User: The target is a bacterial BMC domain-containing protein: MNEALGMVETYGAVGVVEASDAMVKAADVRLVGKVNVGAGIVTTFVRGDVAAVKAATDAGAAAAQRVGELRSVHVIPRPASEIEKILP
The starting antibody Fv, numbered sequentially along each chain: VH: QVQLVQSGAEVKKPGSSVKVSCKASGGSLSLYLVHWVRQAPGQGLEWMGGIRPIIGSADYNQRFKGRVTITADESTSTAYMELSSLRSEDTAVYYCARSGWIVDNASAFDYWGQGTLVTVSS VL: DIVMTQTPLSLSVTPGQPASISCRSSQSLVDSDGETYLHWYLQKPGQSPQLLIYFASNRFSGVPDRFSGSGSGTDFTLKISRVEAEDVGVYYCMQNTQFPYTFGQGTKLEIK

Backbone model:
Amino acid sequence: MNEALGMVETYGAVGVVEASDAMVKAADVRLVGKVNVGAGIVTTFVRGDVAAVKAATDAGAAAAQRVGELRSVHVIPRPASEIEKILP
Amino acid sequence: QVQLVQSGAEVKKPGSSVKVSCKASGGSLSLYLVHWVRQAPGQGLEWMGGIRPIIGSADYNQRFKGRVTITADESTSTAYMELSSLRSEDTAVYYCARSGWIVDNASAFDYWGQGTLVTVSS
Amino acid sequence: DIVMTQTPLSLSVTPGQPASISCRSSQSLVDSDGETYLHWYLQKPGQSPQLLIYFASNRFSGVPDRFSGSGSGTDFTLKISRVEAEDVGVYYCMQNTQFPYTFGQGTKLEIK
Repeated sequence: MNEALGMVETYGAVGVVEASDAMVKAADVRLVGKVNVGAGIVTTFVRGDVAAVKAATDAGAAAAQRVGELRSVHVIPRPASEIEKILP
Repeated sequence: QVQLVQSGAEVKKPGSSVKVSCKASGGSLSLYLVHWVRQAPGQGLEWMGGIRPIIGSADYNQRFKGRVTITADESTSTAYMELSSLRSEDTAVYYCARSGWIVDNASAFDYWGQGTLVTVSS
Repeated sequence: DIVMTQTPLSLSVTPGQPASISCRSSQSLVDSDGETYLHWYLQKPGQSPQLLIYFASNRFSGVPDRFSGSGSGTDFTLKISRVEAEDVGVYYCMQNTQFPYTFGQGTKLEIK
């Protein structure tokens, strides 16, 4: 069974730490990585069932927003097989 | 063995627009960023902007004053750069490049397209 | 904008001899994560740029070990321990600590 993929993108390190912490505390998800894409913009990734990933990304977005660093959120409920090849 | 394949050379008149495509073959762009970098003849490299295709949000070099629009079609693994209100100084080779992967070199531009020559002449 | 200044802008090297290229930024390229957002590219004649060094000192996959990068803060160096004919081209440093991303002017390396 393929897991959902959740993403929270922030404008800096404080936001990514706050988002990552909130996500794993809010639902049964696991952190699978983070990517700094330059300019201090970091994306953190979680996996789990779709309901858990949605709850986690909502909490993560809220945490990043509280420090003013939320850039975007995205959930892929059923990632394509090509995306699965490039994820841990 | 990901390759970024760009659309062919174009000749344009001043005041018109050009749209250059960049397609990944042998892989996906979904979790990567695609950047656009131009190089005027005999000159250096200038970053124009970038996009993450799966999210669709783009960042731009403000030097272009909103003349550049970067978009992506995640389903076809293709990114696009449109430059409007063309001037002769926009004559350049336009490159796409990839970054933003969950590996040690995430922010560097690890694969580049072959380049697209855009010539603006009256 | 962060200004990236390369020196020299051109050099001519006898095969087998070392080469050194300097890149200086107008402000620190170390981000809050402790990483240094400075990368080196080579553009061989008639080709697209290719990545050589990322995060100041890490060699990209497939890049020969005669290439090395060093430096911190605002001063960076790319070294080639023994120049080969295939190393001809223009070398660029790039920063991506803040928008807009900026490149150095380029350093053209030629073989005598």

All structures and binding effects discussed here are predicted by computation, not measured in a laboratory.

What does heavy S107->F / light Y37->V do in the first round?

Model: It is strongly disfavored by the calculation, so the starting design remains the incumbent. Originally, heavy S107 rests against target V37, and light Y37 hydrogen-bonds to target N36. The mutant has no reliably placed complex. Crowding by phenylalanine or loss of the tyrosine hydroxyl could be responsible.

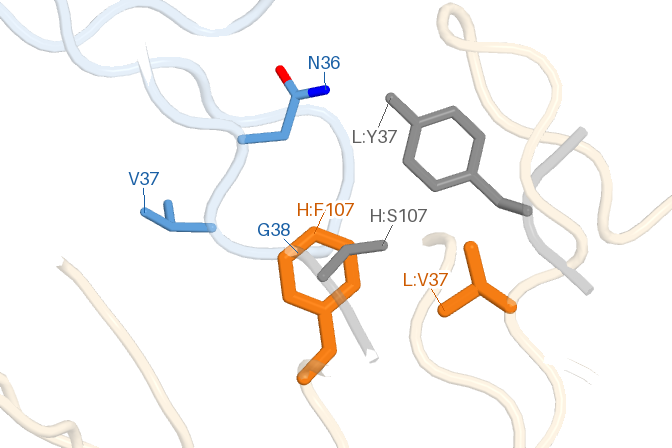
Heavy S107->F / light Y37->V near target N36, V37 and G38, with old side chains gray, new ones orange and target residues blue. In every panel, a dashed line is a polar contact in that particular model; the text goes by what most predictions agree on, which may be fewer bonds.

User: What about heavy S107->K / light F99->W?

Model: This pair is predicted to bind far more weakly and is dropped. Light F99 normally lies against target A39 and I41, and heavy S107 against target V37. The new arrangement is uncertain, but a larger ring or a long, charged lysine may fit these nonpolar residues poorly.

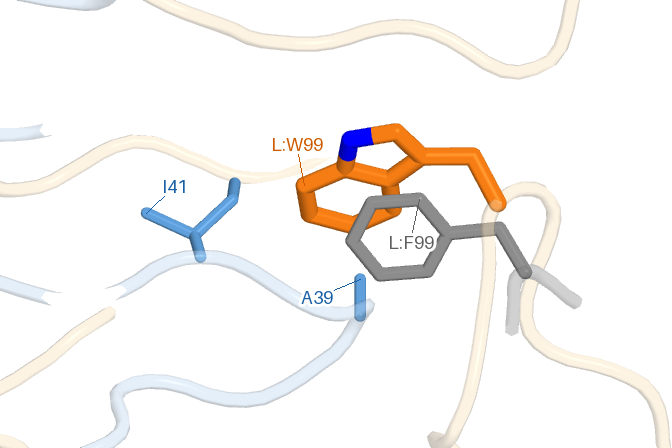
Light F99->W beside target A39 and I41.

User: And heavy S57->P / heavy I102->M?

Model: The modelled interaction is essentially unchanged, and the incumbent stays. Heavy S57 only grazes target R71, whereas proline sits against it and makes a backbone hydrogen bond. Methionine keeps the isoleucine's contact with target F45 and also reaches target P88. The extra contacts bring no net advantage.

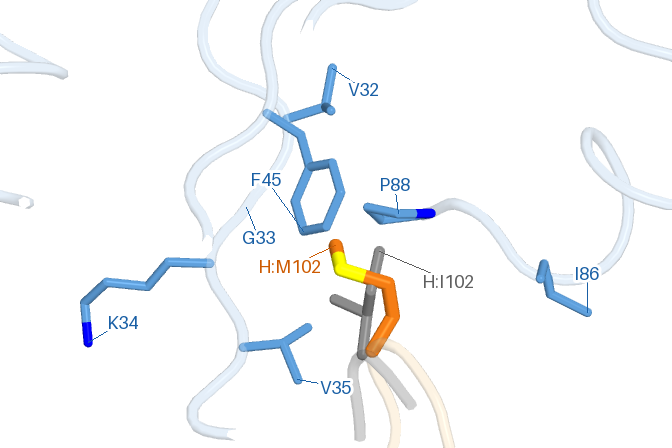
Heavy I102->M with target V35, F45, I86 and P88.

User: How does heavy S57->Y / heavy G100->S fare?

Model: It is inferior by the score and is not kept. Tyrosine engages target R71 more fully and hydrogen-bonds to target Y11, while heavy I55 settles against target H74. Heavy S100 lacks the glycine's faint contact with target V37. These mostly added contacts do not explain the decline.

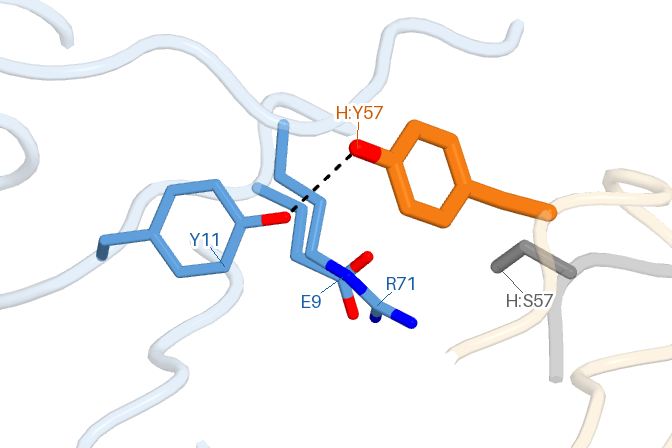
Heavy S57->Y near target E9, Y11 and R71.

User: What happens with heavy D59->T / light S32->I?

Model: The modelled interaction gets weaker, so neither mutation stays. Heavy D59 forms a salt bridge with target R71, and light S32 just brushes target A13. Neutral threonine cannot replace that charge pairing, a plausible cost, though the mutant cannot be positioned with confidence.

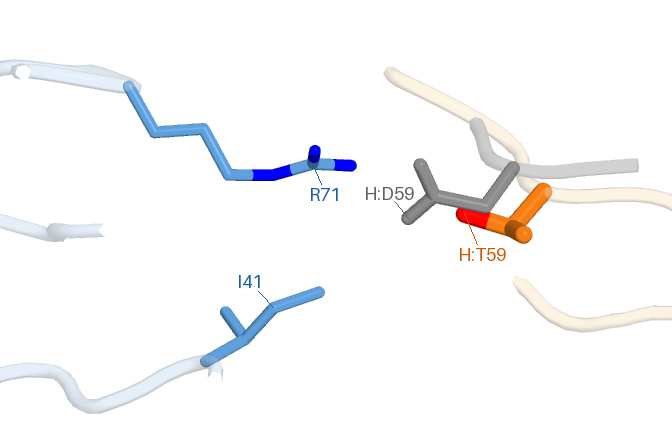
Heavy D59->T beside target I41 and R71.

User: Next is heavy W101->E / heavy I102->G.

Model: That is expected to hurt, and the incumbent stands. Heavy W101 skims target V35, and heavy I102 presses against target F45. Their replacements only graze target I86, although heavy L31 picks up target M7. Stripping hydrophobic side chains from CDR-H3 probably leaves this nonpolar patch poorly covered.

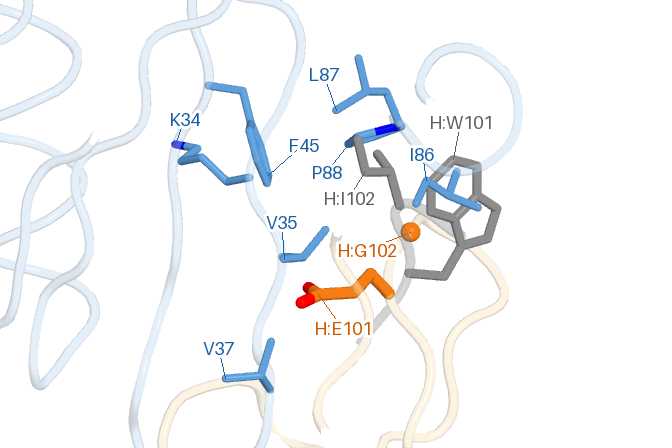
Heavy W101->E / heavy I102->G with target V35, F45 and I86.

User: What does heavy I55->T / heavy V103->Y give?

Model: It is predicted to bind more tightly and becomes the incumbent. Heavy I55 only skirts target E9, S72 and H74, while the smaller, more polar threonine nestles against the latter two. Heavy Y103 reaches target P88, where valine had no lasting contact. Heavy L31 also gains target L5 and M7, and heavy W101 hydrogen-bonds to the backbone of target I86. Either mutation could supply the benefit.

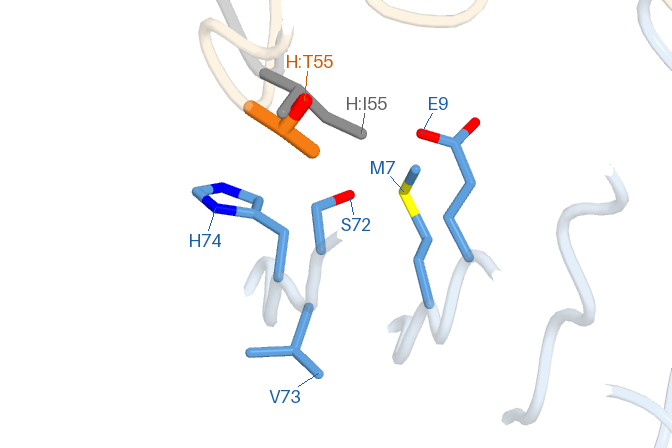
Heavy I55->T near target E9, S72 and H74.

User: On that design, what about heavy L33->A / heavy I102->G?

Model: The calculation disfavors it, so it is set aside. Alanine loses the leucine's contact with target V37. Glycine exchanges packing against target V35 and F45 for a backbone hydrogen bond with target N36. Heavy W101 takes up those vacated surfaces but leaves target L87, while heavy S30 and L31 lose target I83 and L5, respectively. The rearrangement apparently cannot make up for the missing side chains.

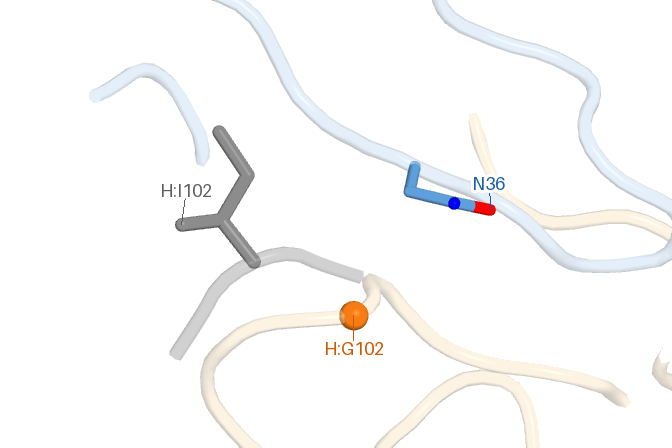
Heavy I102->G near target N36, with the old binder overlaid on the new pose.

User: And heavy D59->I / light Q98->W?

Model: It is far inferior by the score and is discarded. Isoleucine cannot keep the salt bridge to target R71, and tryptophan adds bulk where light Q98 hardly meets target A39. No dependable structure emerges, but this round and the heavy D59->T round together suggest that the aspartate matters.

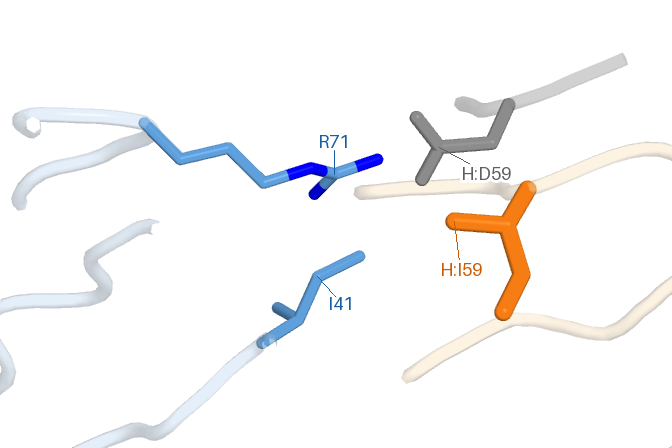
Heavy D59->I beside target I41 and R71.

User: How about heavy S57->T / heavy I102->F?

Model: The modelled interaction gets stronger, making this the incumbent. Threonine turns a glancing contact with target R71 into a steady one. Phenylalanine retains target V35 and F45 and adds target P88. Heavy W101 gains target F45, while heavy L31 loses target L87. An aromatic ring plausibly suits this hydrophobic patch, though its effect is not isolated.

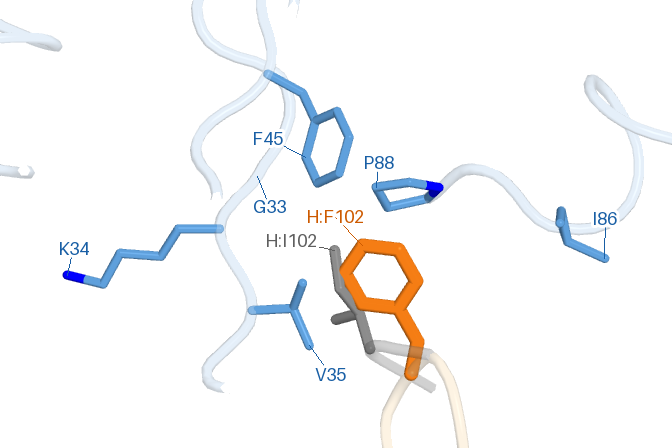
Heavy I102->F with target V35, F45 and P88.

User: What comes of heavy S28->T / heavy R52->W?

Model: This variant is predicted to bind more weakly, and the incumbent holds. Heavy R52 touches target M7, forms a salt bridge with target E9 and hydrogen-bonds to target T43. Tryptophan lies against all of these and target F45, but loses the polar bonds, which is the likely cost. Heavy T28 stays peripheral, brushing target E82 and now I86.

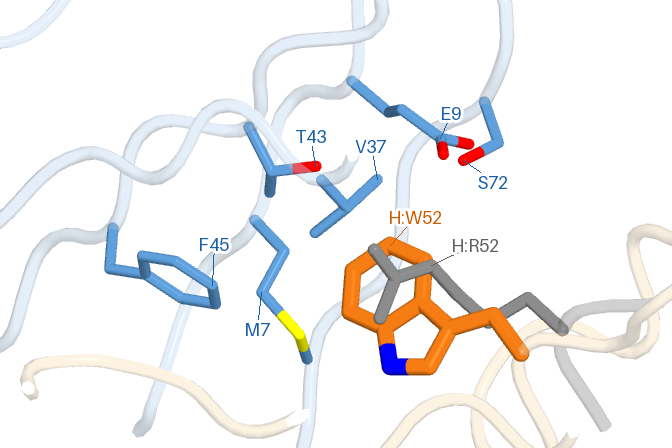
Heavy R52->W among target M7, E9, T43 and F45.

User: And heavy W101->F / heavy A108->V?

Model: It is about level by the score, so the incumbent is retained. Phenylalanine keeps target F45 but gives up the tryptophan's contacts with target V35 and I86, including the hydrogen bond. Neither residue at heavy 108 steadily meets the target. The lost contacts appear dispensable in this pairing.

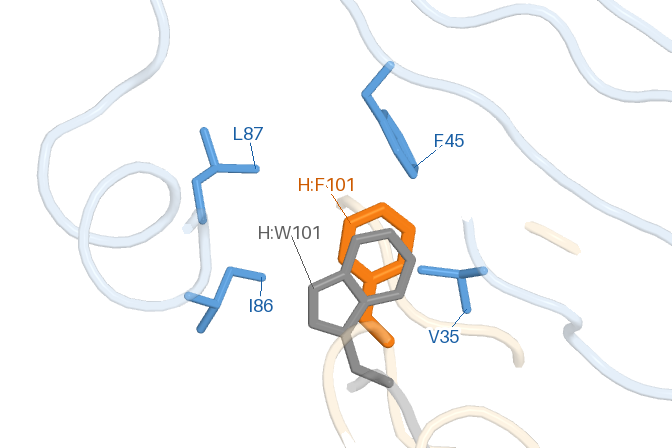
Heavy W101->F near target V35, F45 and I86.

User: What about heavy R52->F / light Y101->F?

Model: The pair is expected to hurt and is not adopted. Heavy F52 meets target V35, T43 and F45 without the arginine's bonds to target E9 and T43. The light 101 ring shifts from target A39 to G38. Nearby contacts reshuffle, with heavy I54 trading target H74 for M7 and heavy T55 losing target S72. Again, nonpolar packing seems a poor substitute for the salt bridge.

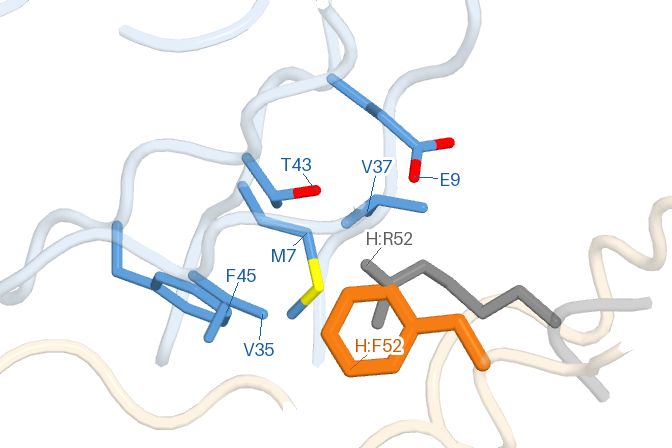
Heavy R52->F with target E9, V35, T43 and F45.

User: How does heavy S28->T / heavy A58->T compare?

Model: It is superior by the score and takes over as incumbent. Heavy T28 grazes target E82 just as serine did. Heavy T58 makes a faint contact with target R71 that alanine lacked, while heavy T57 loses its hold there. These small shifts do not explain the gain.

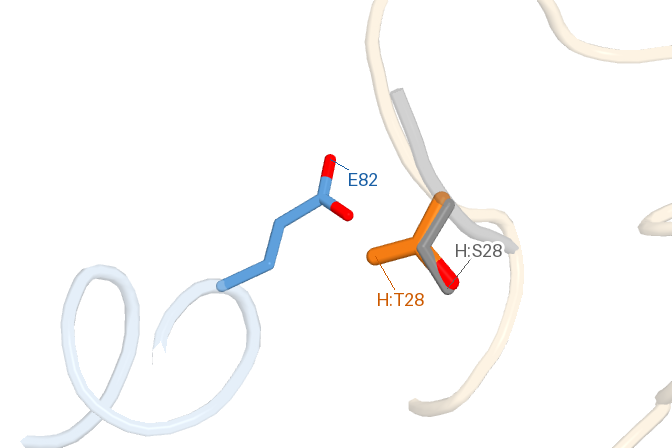
Heavy S28->T beside target E82.

User: Next is light Y37->S / light Y101->N.

Model: The modelled interaction gets much weaker, so both tyrosines stay. Light Y37 hydrogen-bonds to target N36 and lies against target N36 and G38, while light Y101 covers target A39. Neither replacement keeps a stable contact. Heavy S107 also loses target V37, although light D33 moves against target N36 and heavy W101 against target L87. The shorter side chains probably cannot reach this stretch of the target.

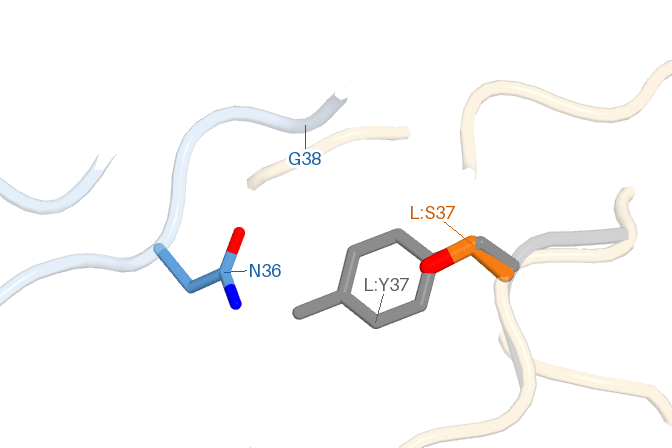
Light Y37->S near target N36 and G38.

User: What does heavy R52->F / heavy F102->S do?

Model: It is heavily disfavored by the calculation, leaving the incumbent in place. Heavy F52 merely rests on target T43, without the arginine's polar bonds. Serine abandons the phenylalanine's contacts with target G33, V35, F45 and P88. Heavy L31 and W101 partly cover that patch, but losing both a charge pair and a hydrophobic anchor likely outweighs this.

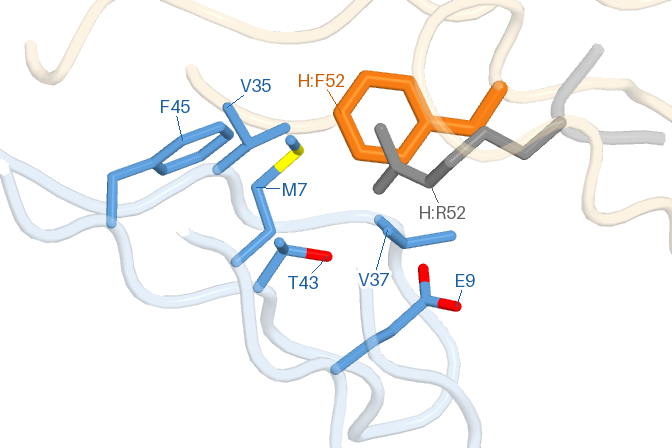
Heavy R52->F among target M7, E9, T43 and F45.

User: And heavy L33->Y / heavy A106->P?

Model: This is expected to help, and it becomes the incumbent. Tyrosine preserves the leucine's contact with target V37 and adds hydrogen bonds to target E9 and R71. Proline, like alanine, only skims target V35 and N36. Heavy R52, T57 and W101 gain packing against target T43, R71 and V35, respectively, while light D31 loses its hydrogen bond to target N36. Tyrosine seems well suited to this boundary between nonpolar and charged residues, though proline may contribute by stiffening CDR-H3.

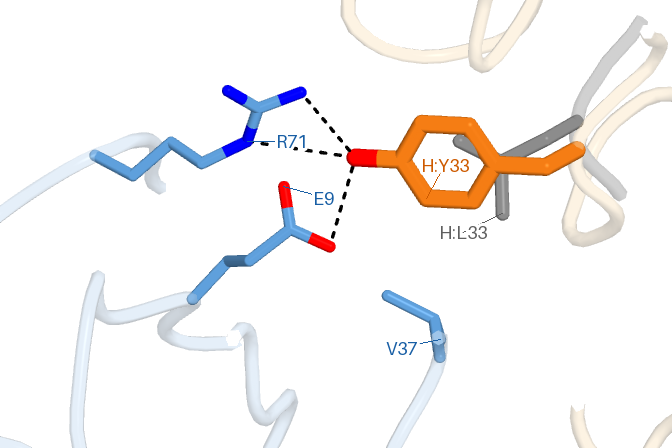
Heavy L33->Y with target E9, V37 and R71.

User: Which design is best overall?

Model: That incumbent, which is far superior to the start by the score and has a confidently predicted interface. Its light chain is unchanged, and its heavy chain carries S28->T / L33->Y / I55->T / S57->T / A58->T / I102->F / V103->Y / A106->P.

Its sequence is: VH: QVQLVQSGAEVKKPGSSVKVSCKASGGTLSLYYVHWVRQAPGQGLEWMGGIRPITGTTDYNQRFKGRVTITADESTSTAYMELSSLRSEDTAVYYCARSGWFYDNPSAFDYWGQGTLVTVSS VL: DIVMTQTPLSLSVTPGQPASISCRSSQSLVDSDGETYLHWYLQKPGQSPQLLIYFASNRFSGVPDRFSGSGSGTDFTLKISRVEAEDVGVYYCMQNTQFPYTFGQGTKLEIK

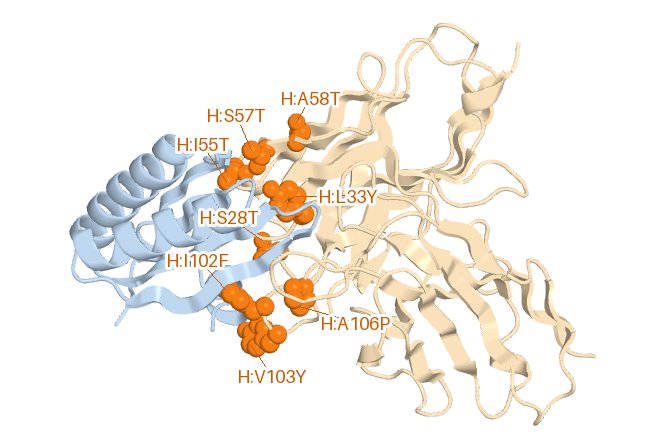
The final complex, with the target pale blue, the binder pale orange and side chains that differ from the start as orange spheres.

User: What does this target want from a binder?

Model: Because the mutations come in pairs, individual preferences are inferences. The predictions favor complementary charges, with heavy R52 facing target E9 and heavy D59 facing target R71, and heavy Y33 hydrogen-bonding to both target residues. Nearby, a small polar threonine at heavy 55 suits target S72.

They also favor large hydrophobic side chains over target V35, F45, I86 and P88: phenylalanine at heavy 102, and tryptophan or phenylalanine at heavy 101. Along target N36 to I41, they favor keeping the aromatic rings of light Y37, F99 and Y101.

The calculations argue against trading either salt bridge for neutral side chains, shrinking heavy 102 to glycine or serine, shortening the light tyrosines together and, less certainly, putting bulk at heavy 107.